Interviewer: How does a small helical binder grip a site made of exposed aromatic and aliphatic side chains, with polar groups scattered among them? The target is a pentapeptide repeat-containing protein from Verrucomicrobiota.

Target sequence: MKISNNNFANEEVVLDFHEYESCQFTNCRFVVLGYGPFALNQCEVVNCEFTFAGPAASTIQTMTTIYHNIGEQGKQLIEGTFDSIRNAGANKPA

Starting binder: SLSALEYIKIFLSLAQEYHLVFQEKYFDENGVQTKEISKKDEELEAEKESAVSRFQYYVEEEDKEGMKKVIEDIKKLLEELKNS

Structure prediction before any mutation:
Amino acid sequence: MKISNNNFANEEVVLDFHEYESCQFTNCRFVVLGYGPFALNQCEVVNCEFTFAGPAASTIQTMTTIYHNIGEQGKQLIEGTFDSIRNAGANKPA
Amino acid sequence: SLSALEYIKIFLSLAQEYHLVFQEKYFDENGVQTKEISKKDEELEAEKESAVSRFQYYVEEEDKEGMKKVIEDIKKLLEELKNS
Repeated sequence: MKISNNNFANEEVVLDFHEYESCQFTNCRFVVLGYGPFALNQCEVVNCEFTFAGPAASTIQTMTTIYHNIGEQGKQLIEGTFDSIRNAGANKPA
Repeated sequence: SLSALEYIKIFLSLAQEYHLVFQEKYFDENGVQTKEISKKDEELEAEKESAVSRFQYYVEEEDKEGMKKVIEDIKKLLEELKNS
């Protein structure tokens, strides 16, 4: 769902299923739960942080376990995941 | 009738509560499994994943009646999880 031309300050903003356009965020904590997509388009973001929670946090914990506890193949899997992330940025200018 | 944004807020609150209840039943604060997941709760988890997928579809289609139905479905799954 699209939210336009709004200002948010000093609050927690759950991002899942929200498309923010031309919004301003000041001193906010963004929360990604992993239930749905989100977007921040043409937004001003000042003194904010991103946090993973719910299933998204569980996924990061699983990645940590894979990296440390499944040997070389696990390490290569997680490094490959980050390689894919880096290459996506290289193929699309900001 | 509620807006689509209000249905999204309700769904996310219920989905997060489901997640927290499931984590408390089977995992400690470090994410280490403390209990074998029952067959019933494995089935509930599969149904919850289906509900999440259907909710995303209804958001994309702007189908408020579909959103409402999935909200009722996840409410039921949450109660079953609490009582299993």

Designer: It has to cover the greasy surfaces without stranding the polar groups. Here binder helix 1 runs past the target's M1, F17, Y35 and G54, while helix 2 adds contacts to F17, Y35 and P37. The structures and every effect on binding come from computation, and none is measured.

Interviewer: What does H19Y do, in binder helix 1?

Designer: It is predicted to strengthen binding, and this variant becomes the parent. Like histidine, tyrosine lies against the target's G54 and P55 and hydrogen-bonds to the G54 backbone. It also bonds to target S58, so a longer ring with a polar tip seems to suit this spot.

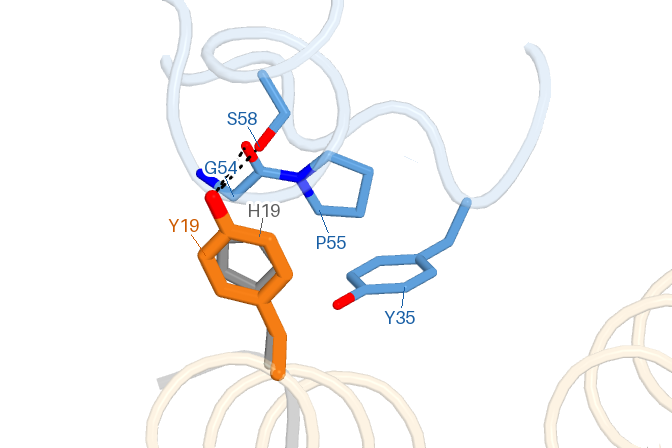
H19Y beside target Y35, G54, P55 and S58, with the old side chain gray, the new one orange and the target's residues blue. The close-ups each come from a single predicted structure, whose polar contacts are dashed; only those that persist from model to model count as bonds in the text.

Interviewer: And F55V, in helix 2?

Designer: Computed binding goes down. Binder F55 rests on target F17, and with valine the model cannot place the binder reliably. A short, branched side chain probably covers that ring poorly.

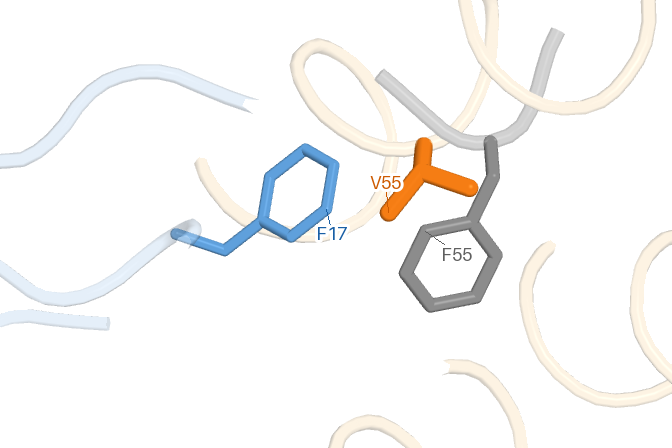
F55V beside target F17.

Interviewer: What about I8N, Y19A and Q56L together?

Designer: That variant scores far below the parent and has no trustworthy structure. In the parent, I8 touches target M1 and F17, Y19 holds the G54 region, and Q56 meets F17 and P37. All three contacts are altered at once, so the loss cannot be assigned to one.

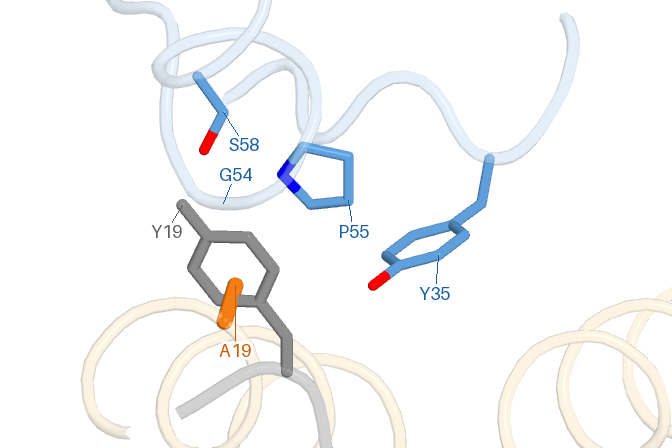
Y19A with target Y35, G54, P55 and S58.

Interviewer: How do Q16N, V52R and Q56K fare?

Designer: Together they are predicted to be neutral, so the parent stays. N16 keeps glutamine's hydrogen bond to target Y35 and also leans on that residue. R52 retains valine's contact with Y35 and adds a bond to its backbone, while K56 still touches F17 and P37. The extra contacts bring no net gain.

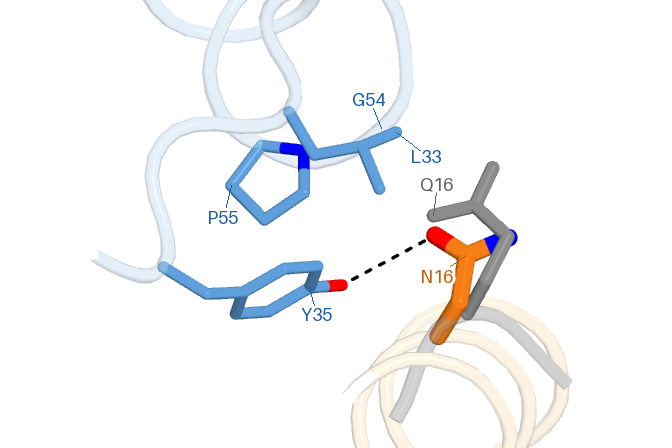
Q16N near target L33, Y35, G54 and P55.

Interviewer: And Q16D with Y19I and V59A?

Designer: The set is predicted to weaken binding greatly, and the binder's placement becomes uncertain. It puts a charge where Q16 bonds to target Y35, removes the ring and hydroxyl of Y19, and shortens V59, which touches target F17. Any of these could contribute.

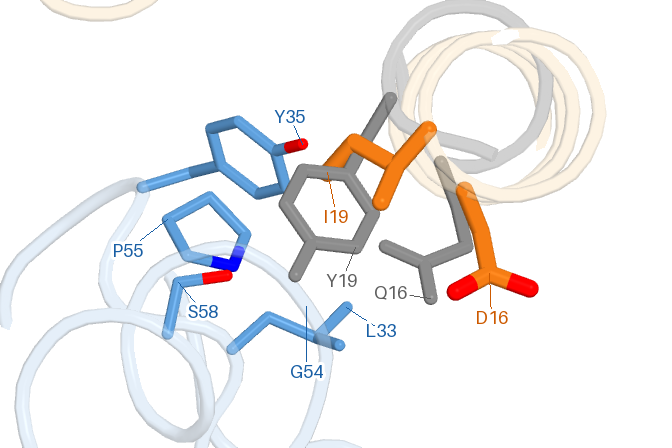
Y19I and Q16D with target L33, Y35, G54, P55 and S58.

Interviewer: What happens with L12G, in helix 1?

Designer: Computed binding drops sharply, with no dependable pose. Binder L12 spans target D16, F17 and Y35. Glycine offers no side chain to fill that space and may also loosen the helix.

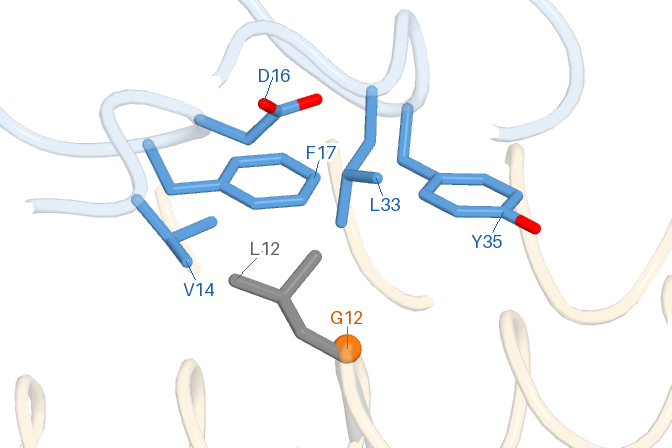
L12G, laid onto the parent's pose, with target V14, D16, F17, L33 and Y35.

Interviewer: Q56M, in helix 2?

Designer: It is predicted to be strongly deleterious, leaving the complex poorly defined. Methionine might seem a natural replacement for a glutamine lying against target F17 and P37, and the contacts do not explain the result. Since lysine is tolerated in a combination, polarity may matter here.

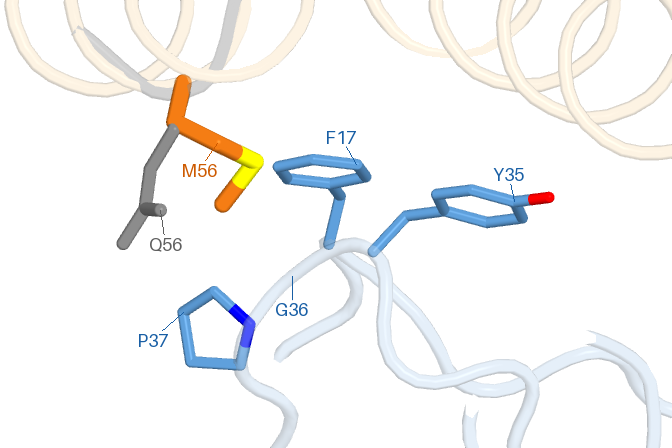
Q56M, overlaid on the parent's pose, with target F17, Y35, G36 and P37.

Interviewer: What about L5W, near the start of helix 1?

Designer: The variant is predicted to bind much more weakly. Leucine sits against target M1 and I3, whereas tryptophan yields no convincing arrangement. Its rigid double ring may be too bulky there.

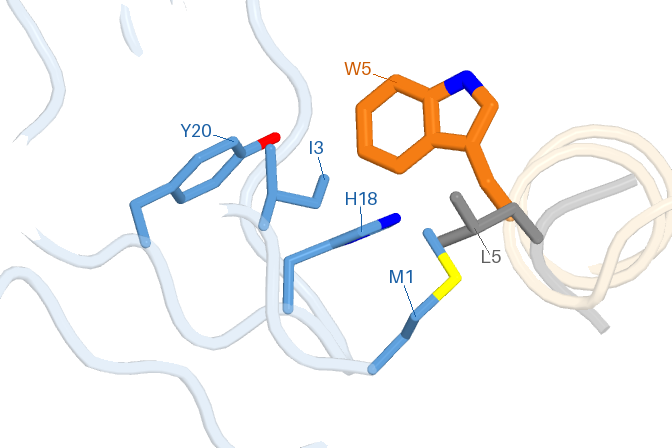
L5W with target M1, I3, H18 and Y20.

Interviewer: And F55H?

Designer: It scores far below the parent, without a reliable pose. Histidine is aromatic, but smaller and more polar than phenylalanine, which probably makes it a poorer partner for target F17.

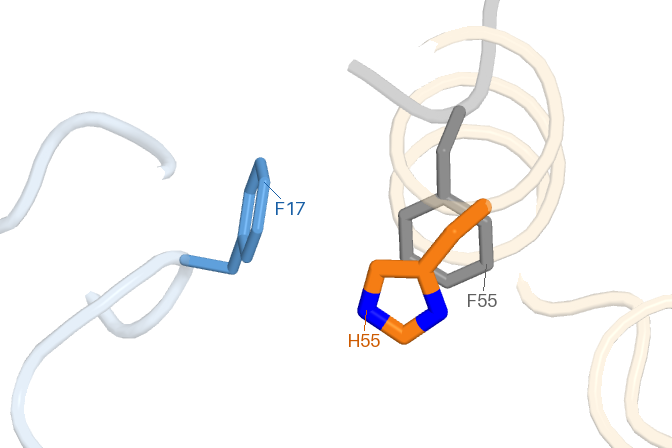
F55H next to target F17.

Interviewer: What does L5E do?

Designer: Computed binding goes up by a large margin, making this the new parent. Glutamate keeps leucine's contact with target M1, gives up I3, and both touches and hydrogen-bonds to target H18. Binder A4 loses its contact with M1. The likely benefit is a carboxylate pairing with the histidine, which neither leucine nor tryptophan can supply.

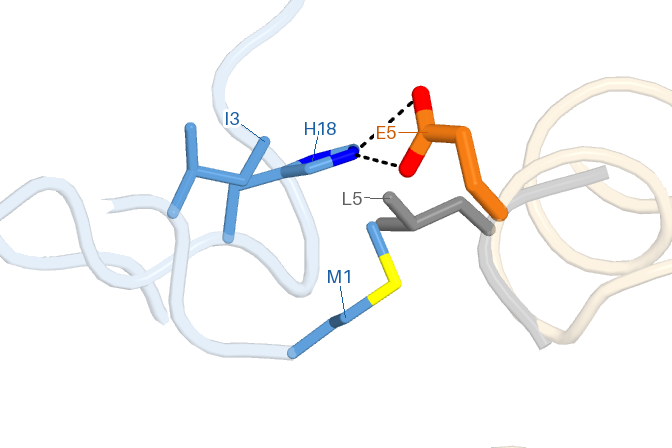
L5E with target M1, I3 and H18.

Interviewer: How about Q16M, Q33E and Q56S?

Designer: They are predicted to be beneficial, and all three carry forward. Binder Q16 touches target L33 and bonds to Y35; methionine trades that bond for packing across L33, Y35 and G54. S56 keeps F17 but lets go of P37, and binder position 33, in a loop, has no lasting target contact either way. The methionine's fit is a plausible cause, though this variant does not isolate it.

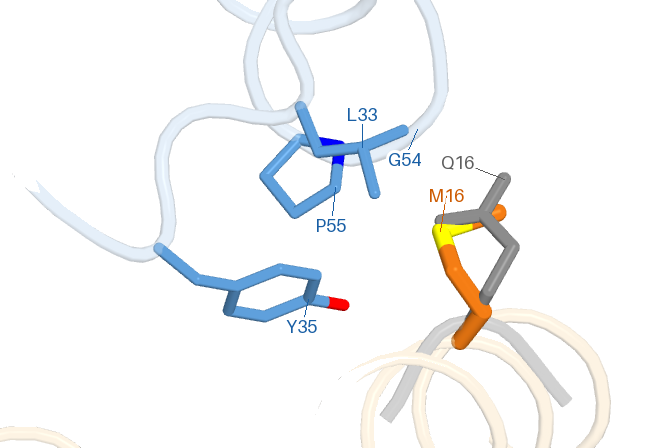
Q16M with target L33, Y35, G54 and P55.

Interviewer: And F55Q?

Designer: It is predicted to weaken binding severely, and no clear binding mode emerges. An amide replaces the ring against target F17, presumably sacrificing nonpolar coverage.

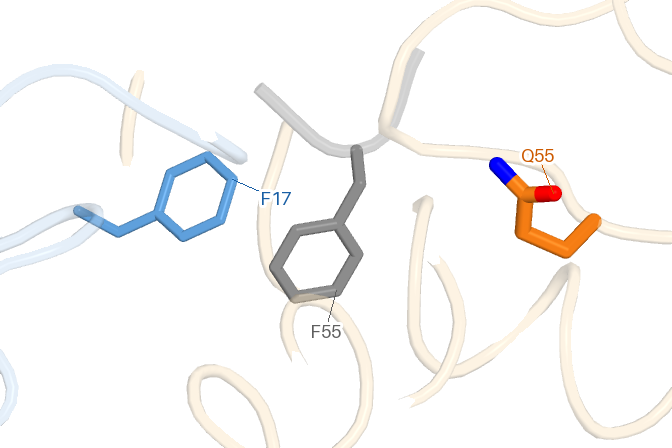
F55Q, laid onto the parent's pose, beside target F17.

Interviewer: What of I8L, M16I and Y19H?

Designer: This variant scores far below the parent. L8 keeps target M1 and F17 and adds H18, while I16 keeps L33 and Y35 but misses G54. Elsewhere, binder F11 leaves F17 and A4 regains M1. H19 retains all of tyrosine's contacts, even the bond to S58, so that bond alone may not explain tyrosine's earlier advantage. The shifted packing could matter, but no single mutation can be blamed.

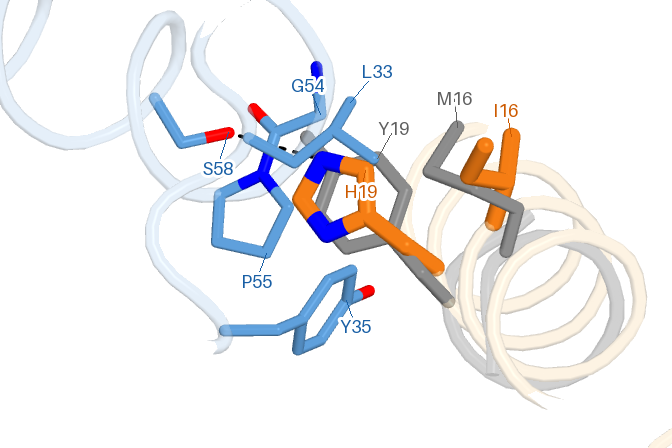
Y19H and M16I with target L33, Y35, G54, P55 and S58.

Interviewer: L12K?

Designer: Computed binding falls steeply, and the binder has no settled position. Although target D16 is nearby, leucine also lies against F17 and Y35, where burying a charge is probably costly.

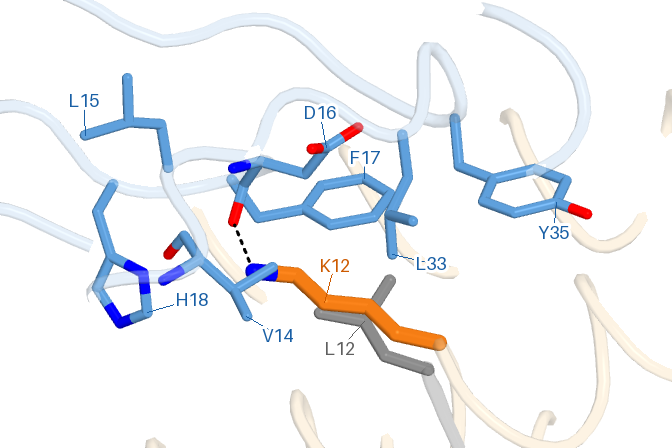
L12K among target V14, L15, D16, F17, H18, L33 and Y35.

Interviewer: And M16L?

Designer: It is predicted to bind more weakly. Leucine only grazes target L33, Y35 and G54, all of which methionine packs against, although binder L12 picks up L33. This suggests that methionine's unbranched reach matters beyond hydrophobicity alone.

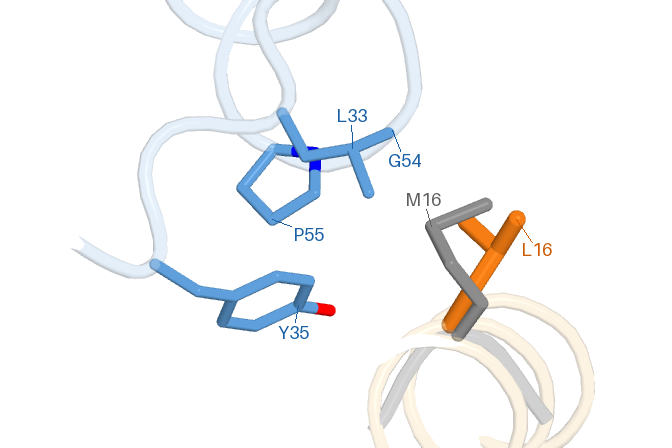
M16L with target L33, Y35, G54 and P55.

Interviewer: What about I8V, F11A and Y19F?

Designer: The combination is predicted to be deleterious. V8 keeps target F17 but loses M1, and A11 loses phenylalanine's contact with F17. F19 still covers G54 and P55 but, lacking the hydroxyl, makes neither hydrogen bond. Binder E5 also slips off M1 as A4 returns to it. These losses cannot be weighed separately.

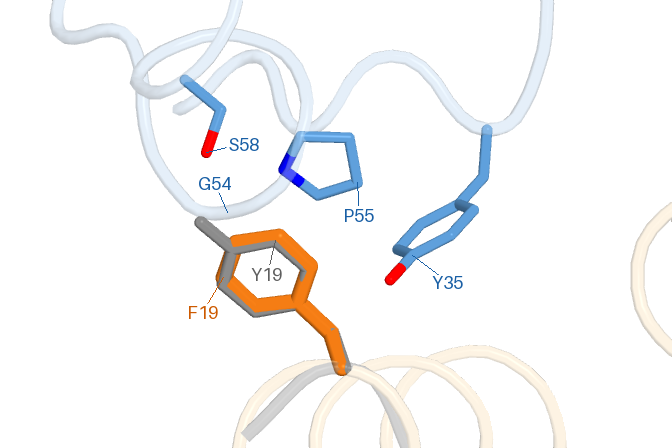
Y19F with target Y35, G54, P55 and S58.

Interviewer: And E5L with L12V and F55M?

Designer: The variant is predicted to bind far more weakly, with no credible pose. It removes the carboxylate that bonds to target H18, shortens the side chain between F17 and Y35, and takes a ring away from F17. Reversing the earlier gain at position 5 probably contributes, but the others may too.

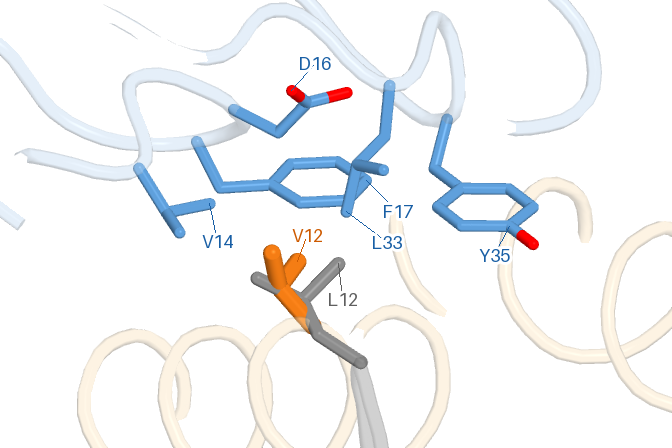
L12V with target V14, D16, F17, L33 and Y35.

Interviewer: What does F55E do?

Designer: Computed binding goes far down, and the model again cannot settle on a complex. A carboxylate is likely a poor substitute for a nonpolar ring against target F17.

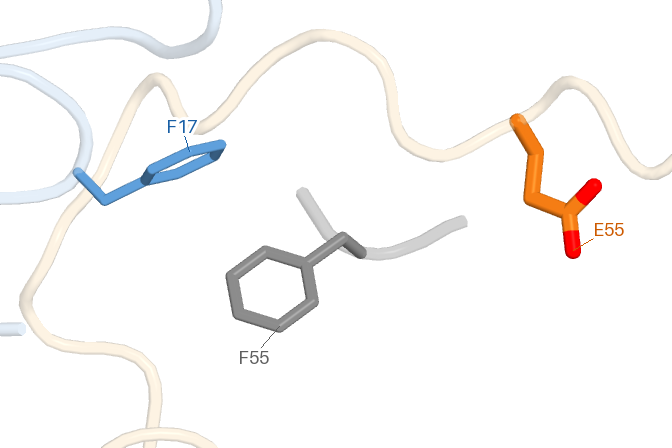
F55E, overlaid on the parent's pose, beside target F17.

Interviewer: Which design is best overall?

Designer: The one carrying L5E, Q16M, H19Y, Q33E and Q56S. It is predicted to bind far more tightly than the start, with a confidently modelled interface.

Its sequence: SLSAEEYIKIFLSLAMEYYLVFQEKYFDENGVETKEISKKDEELEAEKESAVSRFSYYVEEEDKEGMKKVIEDIKKLLEELKNS

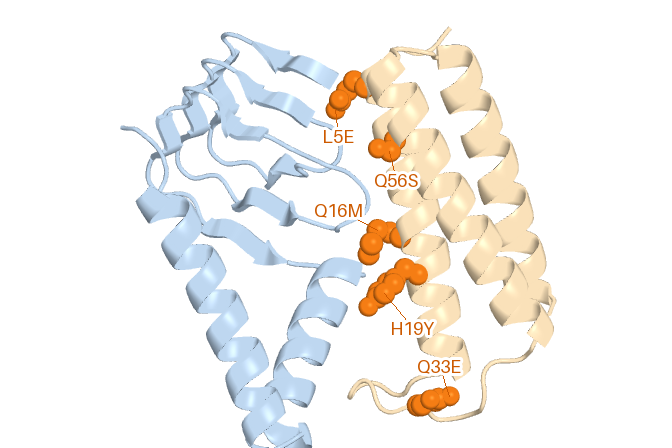
The whole final complex, with the target pale blue, the binder pale orange and side chains that differ from the start as orange spheres.

Interviewer: So what does this target want from a binder?

Designer: The predictions favor a nonpolar center with polar anchors on either side. Target F17 is surrounded by binder I8, F11, L12, F55, S56 and V59, while L12, A15, M16 and V52 cover target Y35, and A15 adds a backbone hydrogen bond. The clearest preferences are phenylalanine at 55 and leucine at 12; the evidence for 8, 11 and 59 comes only from combined mutations.

On one side, they favor glutamate at 5, bonding to target H18. On the other, they favor tyrosine at 19, reaching G54, P55 and S58, with methionine rather than leucine at 16. Position 56 appears to accept polar side chains of different sizes. They disfavor smaller or polar replacements at 55, glycine or lysine at 12, tryptophan at 5 and methionine at 56.